The target was osmotically-inducible protein Y from Enterobacteriaceae.

Target sequence: MSDKLHVRDSKESSMKGYAGDTATTSEVKAKLLADDIVPSRNVKVETTDGIVQLSGTVKSQAQSDRAESIAKAVDGVKSVKNDLKMQ

Starting minibinder: DKEIEEIVDEFIKIRVSALDILEDIQDNVDDNDKKFKKLVKKFVKVFDKPIKELKKEQGGDPKKLKKIVKDFQKELTKLYKKELKKLLKKHQ

Computed backbone of the complex, before any changes:
Amino acid sequence: MSDKLHVRDSKESSMKGYAGDTATTSEVKAKLLADDIVPSRNVKVETTDGIVQLSGTVKSQAQSDRAESIAKAVDGVKSVKNDLKMQ
Amino acid sequence: DKEIEEIVDEFIKIRVSALDILEDIQDNVDDNDKKFKKLVKKFVKVFDKPIKELKKEQGGDPKKLKKIVKDFQKELTKLYKKELKKLLKKHQ
């Protein structure tokens, strides 16, 4: 059942799937940009099929964990690949 | 359906455009610029209200969804004219 629902959503939403990833990316970016702790200037956000990839640099593991938590809390995020490096 | 999808797409495009402008401003301010962070929080508050309303109306009345997006666009334009232009002028 879930596999058929997933396939239908993908097929129906060639454009909707793109809009879904775009919506997810923009919401993650907005929340990171508003956050006082994560240095959002140095964080790149990309979303593919609900998988958010965070890349770039932060100053501490706490900032990396916080960025991941913010991204995970956004609707439509299936998983987060945290590739942030500490500088 | 398709009309609802177009309305949601319009909302997303407007939000992306606003974020692009904020990111351009970010490139011209210090990382710790508190006036910029305060401005961003105002924009995020403007974004959050229609997100909640659009989620409630998912699969609902397109007329209501169009009004939500139109009101969002009005609020965003108002915020841009007052706050964003003022911030850009100070950082020139």
């Amino acid at each position: 059942m879930s596999d058929k629902l997933h396939v239908r959503d993908s097929k129906e939403s060639s454009m909707k799937g793109y809009a879904g990833d775009t919506a997810t990316t923009s919401e993650v970016k907005a929340k990171l940009l508003a956050d006082d702790i994560v240095p959002s200037r140095n964080v790149k956000v990309e979303t593919t099929d609900g998988i958010v990839q965070l890349s770039g640099t932060v100053k501490s593991q706490a900032q990396s964990d916080r960025a991941e938590s913010i991204a995970k809390a956004v609707d439509g995020v299936k998983s987060v690949k945290n590739d942030l490096k500490m500088q | 359906d398709k009309e609802i999808e177009e309305i949601v797409d319009e909302f997303i495009k407007i939000r992306v455009s606003a974020l692009d402008i904020l990111e351009d401003i970010q490139d011209n301010v210090d990382d710790n610029d508190k006036k910029f962070k305060k401005l961003v929080k105002k924009f995020v508050k403007v974004f959050d209200k229609p997100i909640k309303e659009l989620k409630k109306e998912q699969g609902g009345d397109p007329k209501k969804l169009k009004k939500i997006v139109k009101d969002f666009q009005k609020e965003l334009t108002k915020l841009y004219k007052k706050e964003l232009k003022k911030l850009l002028k100070k950082h020139q």

All structures and effects on binding were inferred from computational predictions, and none was measured.

Step 1. Flag on L19M/D31Y/F36V/K41W: large predicted affinity loss. In the starting binder, L19 lay against target S26 and A30, F36 touched target L33, and D31 and K41 formed salt bridges with target R41 and D36, respectively. The variant could not be placed reliably, perhaps because it gave up both charge pairs while reshaping its hydrophobic face.

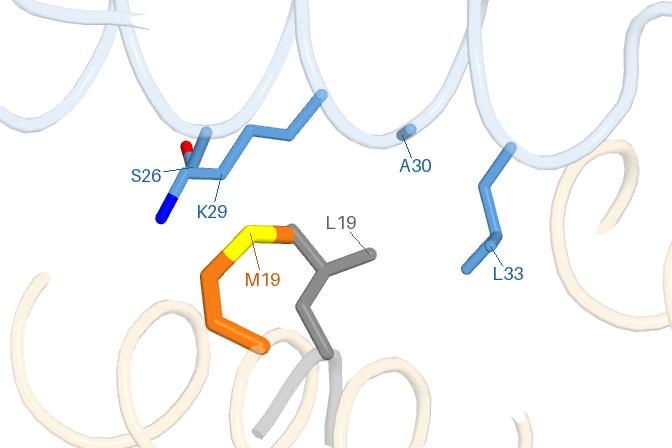
Binder L19M, overlaid on the earlier pose, with the old side chain gray, the new one orange, and target S26, K29, A30 and L33 blue. Throughout, dashed lines are the polar contacts of just the one model drawn; the description keeps to bonds found in a majority of the models.

Step 2. The L19V/D30P variant was predicted to engage the target more strongly than the starting design did, and became the baseline. On binder helix 1, the shorter V19 kept target S26 and traded target A30 for K29, while binder I12 lost target T22. Loop residue P30 only grazed target R41, as D30 had. Valine may have fitted better, or proline may have stiffened the loop.

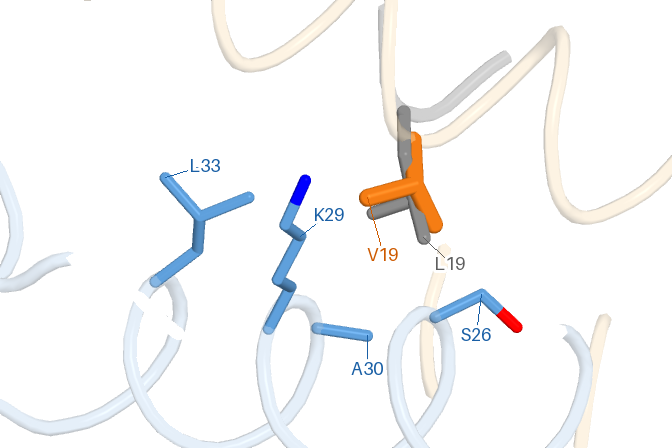
Binder L19V beside target S26, K29, A30 and L33.

Step 3. The I12Y/F36D/K41A/D48E variant's computed affinity decreased sharply, and no dependable binding pose emerged. F36D put a charge where the binder had covered hydrophobic target L33, and K41A removed the partner of target D36. Tyrosine may also have been too bulky for I12's place against target A23, while D48E retained a negative charge that had sat near target E27.

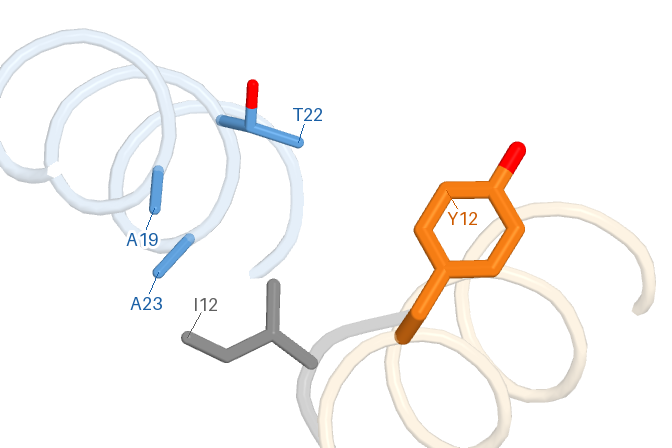
Binder I12Y, overlaid on the earlier pose, with target A19, T22 and A23.

Step 4. The V19A/E23S variant probably bound far less strongly, according to the prediction, and its placement was uncertain. Binder V19 and E23 had both rested against target K29, with E23 also pairing with its charge and touching target L33. Shortening both side chains plausibly left that patch uncovered.

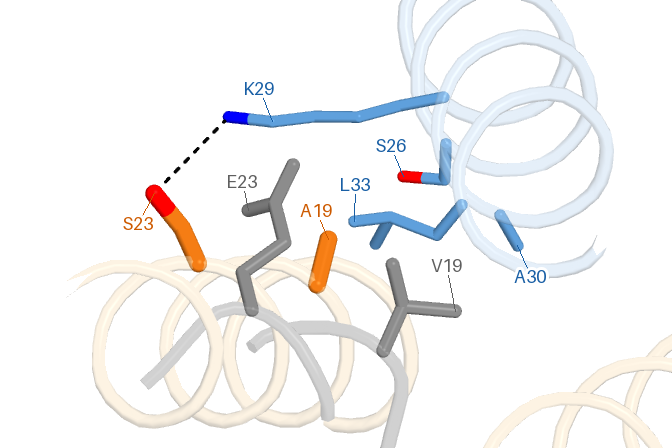
Binder V19A/E23S with target S26, K29, A30 and L33.

Step 5. Flag on Q26H/V29I/V40A: predicted affinity about unchanged, so the baseline stayed. Binder H26 lost glutamine's hydrogen bond to target S40, and binder D31 lost its salt bridge to target R41. The backbone hydrogen bonds from binder positions 26 and 29 to that arginine survived. On helix 2, the smaller A40 still reached target L33 and A34. New packing of binder V19 on target A30 and binder V44 on target K31 may have offset the losses.

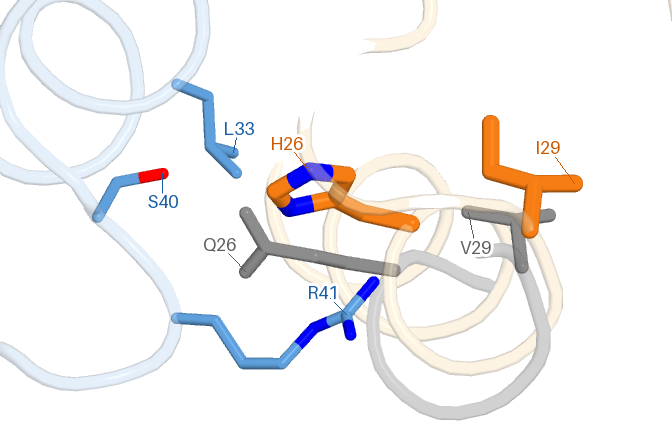
Binder Q26H/V29I near target L33, S40 and R41.

Step 6. The E5D/E23V/Q26L variant engaged the target less strongly than the baseline in the model. Binder position 5 had no lasting contact either way, and L26 still met target L33 and R41, though without the bond to target S40. The likelier cost lay at target K29, which lost both its salt bridge to binder E23 and its packing against binder V19.

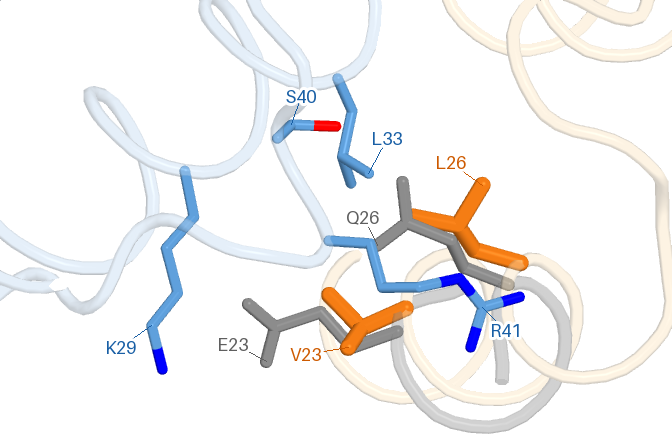
Binder Q26L/E23V with target K29, L33, S40 and R41.

Step 7. The E5D/D9Y/F36L/K41N variant's predicted affinity decreased. Binder D5 stayed unengaged, and Y9 gained packing against target Y18. However, L36 no longer held target L33, and N41 lost the salt bridge to target D36 and only brushed target A34. The helix 2 losses seemed to outweigh the new aromatic contact.

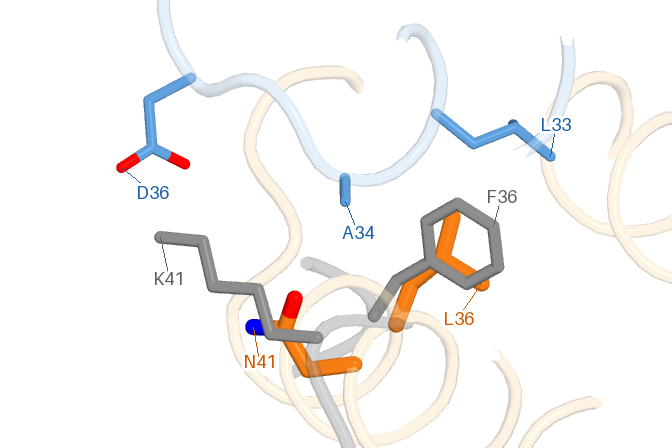
Binder K41N/F36L beside target L33, A34 and D36.

Step 8. The E5P/V16A variant was expected to bind far less strongly. The contacts did not explain this, since binder E5 had no stable partner and V16 only skimmed target T22 and S26, with A16 still skimming the latter. Proline, which lacks a backbone NH, may have disturbed helix 1.

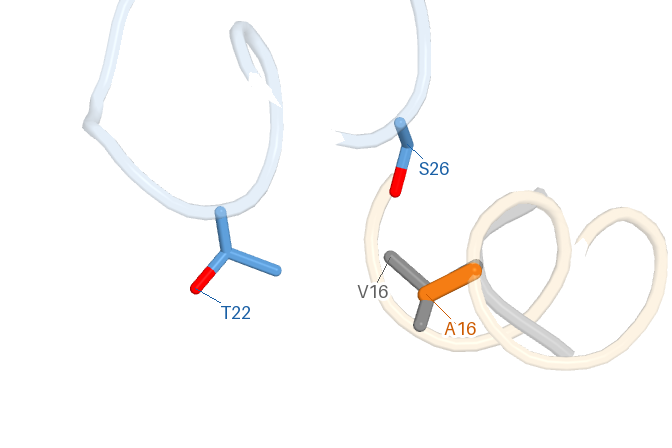
Binder V16A near target T22 and S26.

Step 9. Flag on R15N/L22I/V29S/K55P: large predicted affinity loss, with no trustworthy pose. Binder R15 had bonded to target A23, S26 and E27, L22 had grazed target L33, and V29 had made a backbone hydrogen bond to target R41. K55P both removed a salt bridge to target D75 and put proline inside helix 2, making it a plausible but unproven cause.

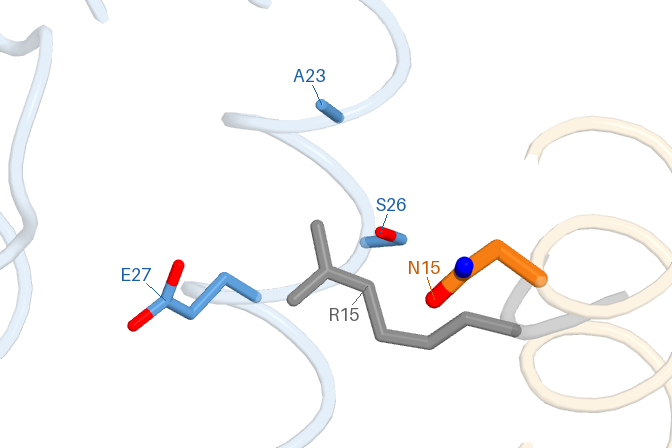
Binder R15N, overlaid on the earlier pose, with target A23, S26 and E27.

Step 10. The R15Y/L22P/D31E/K37R variant was modelled as engaging the target much less strongly than the baseline, and found no convincing position. D31E and K37R conserved charge at binder sites that had held target R41 and the backbone of target L33 and D35, respectively. Suspicion therefore fell more on the proline within helix 1, or on the rigid ring replacing binder R15.

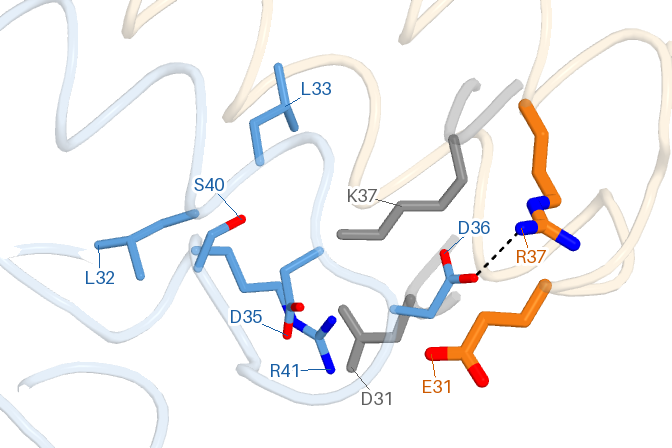
Binder K37R/D31E with target L32, L33, D35, D36, S40 and R41.

Step 11. The E5F/V40A/Y80L variant's computed affinity increased, and it became the baseline. Binder A40 kept target L33 and A34, while binder V19 gained target A30 and binder L22 replaced Q26 against target L33. A smaller residue at position 40 may have let the helices settle closer, although the same swap brought no net gain in step 5. Binder F5 only brushed target S14, and position 80, on helix 3, remained out of contact.

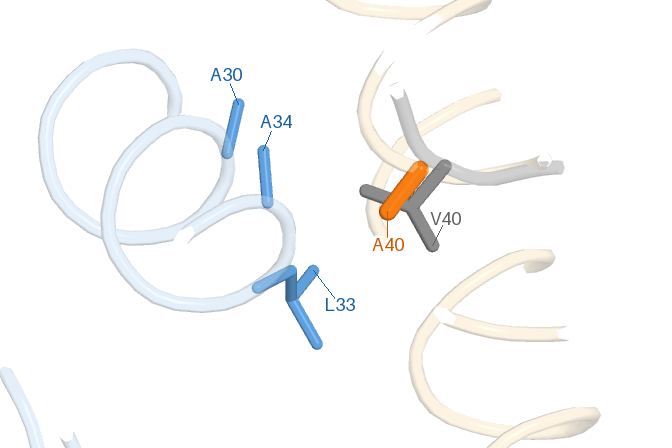
Binder V40A beside target A30, L33 and A34.

Step 12. The V19Y/Q26N/V44M/Q58V variant probably bound much less strongly, going by the prediction, and had no reliable pose. Binder V19 and V44 had both fitted against small target residues, including A30, so larger replacements may have forced the surfaces apart. The contacts of binder Q26 with target S40 and R41, and of binder Q58 with target M15, were also at stake.

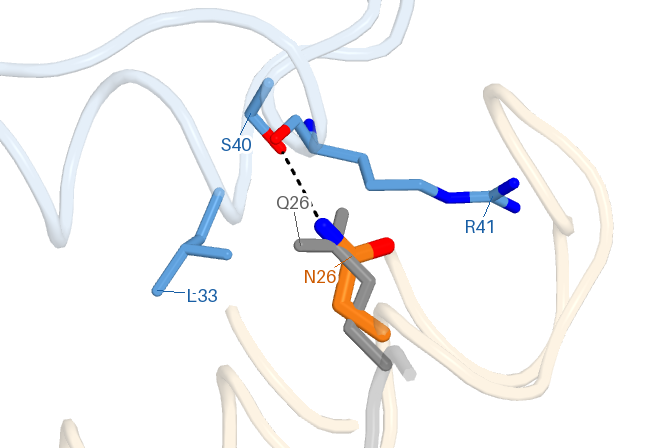
Binder Q26N with target L33, S40 and R41.

Step 13. Flag on D24K/D31E/F47M/D61S: predicted affinity gain, and all four swaps entered the baseline. Flexible M47 reached target E27 as well as A30, and nearby binder F43 and V44 picked up target A30 and K31, respectively. This helix 2 packing may have outweighed several costs. Binder E31 lacked the salt bridge to target R41, binder V19 lost target A30, and binder D48 approached the like charge of target E27. Binder K24 and S61 made no lasting contact.

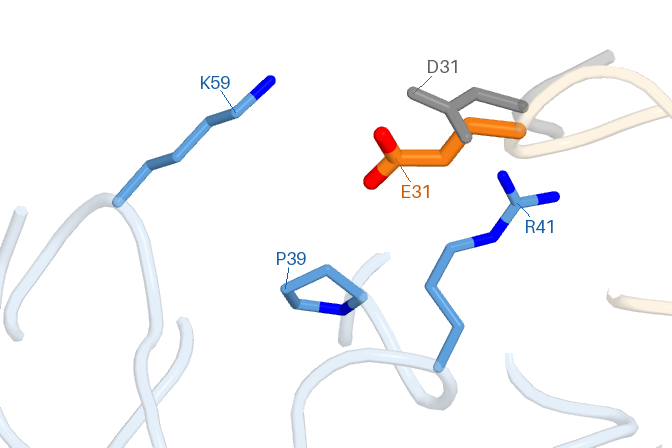
Binder D31E near target P39, R41 and K59.

Step 14. The Q26N/V46L/K49R/P50A variant was predicted to engage the target more strongly than the baseline, and replaced it. Binder N26 kept target L33 and the backbone bond to target R41 but lost target S40, and binder L22 slipped off target L33. The other three swaps lay outside the interface. Replacing proline with alanine may have regularized helix 2, consistent with a new salt bridge from binder D48 to target K31. Q26N alone now seemed unlikely to explain step 12.

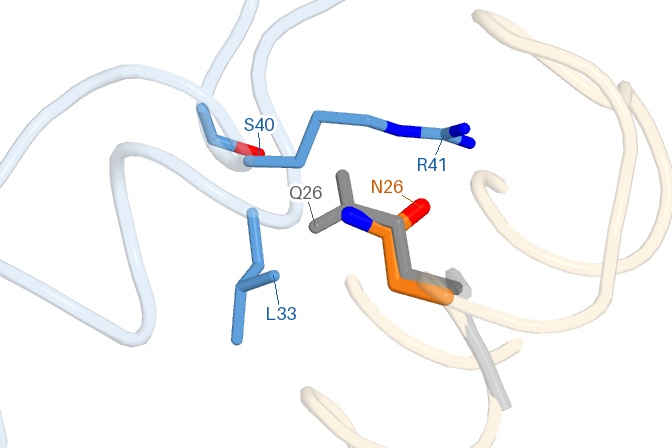
Binder Q26N beside target L33, S40 and R41.

Step 15. The R15N/S17A variant's modelled affinity was roughly maintained, and the swaps were not kept. Binder R15 had hydrogen-bonded to target A23 and S26 and paired with target E27, whereas N15 merely grazed target S26. Binder position 17 remained unengaged. New packing of binder I51 against target E27 may have compensated, or arginine's bonds were worth less than they appeared.

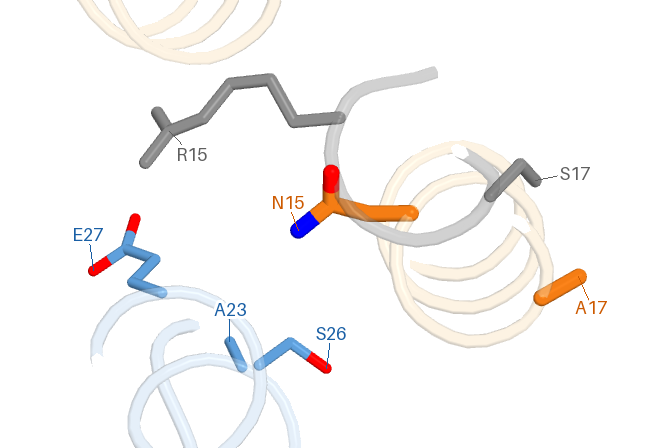
Binder R15N/S17A with target A23, S26 and E27.

Step 16. The F5V/I12M/K41P variant was expected to bind less strongly. Binder V5 lost the packing that F5 had by then made on target M15, and M12 kept target T22 and A23 but lost A19. Binder R15 also released target A23 and S26. P41 still touched target A34, but gave up the salt bridge to target D36 and may have strained helix 2.

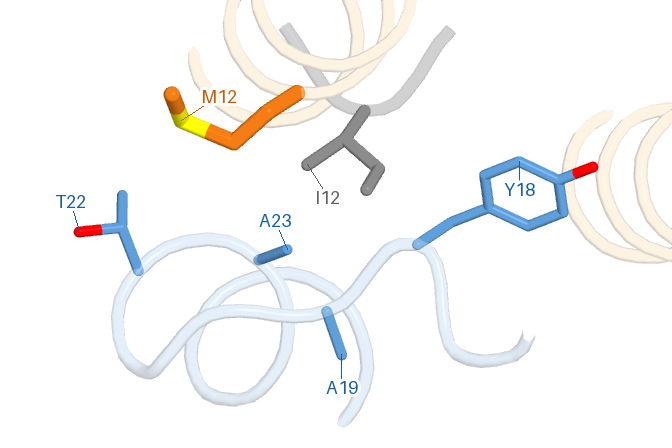
Binder I12M near target Y18, A19, T22 and A23.

The best design was the step 14 baseline, which carried the swaps from steps 2, 11, 13 and 14 and was predicted to bind far more strongly than the start.

Final sequence: DKEIFEIVDEFIKIRVSAVDILEKINDNVPENDKKFKKLAKKFVKLMDRAIKELKKEQGGSPKKLKKIVKDFQKELTKLLKKELKKLLKKHQ

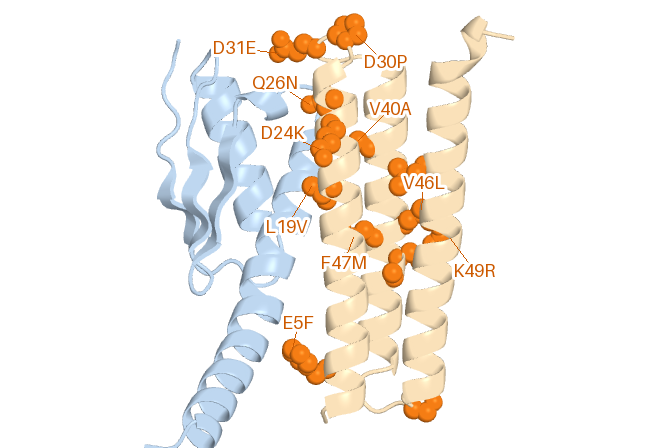
The final complex, with the target pale blue, the binder pale orange, and side chains that differ from the start as orange spheres.

Overall, the predictions favored two binder helices fitted closely around target A30, L33 and A34. On the binder, that meant compact hydrophobic residues at V19, A40 and V44, aromatic rings at F36 and F43, and a flexible M47. Binder F5 and I12 extended the nonpolar cover toward target M15 and A23.

Around that core, the favored designs paired binder E23 with target K29, K41 with target D36, D48 with target K31, and K55 with target D75. Binder K37 held the target backbone, and positions 26 and 29 made backbone hydrogen bonds to target R41. The salt bridges from binder R15 and D31 appeared dispensable.

The predictions disfavored variants that replaced binder E23, F36 or K41, put alanine or a long side chain at position 19, enlarged I12 or V44, or introduced proline into either binding helix, though proline was accepted in the connecting loop. Because every step combined swaps, these preferences for individual positions remained inferences.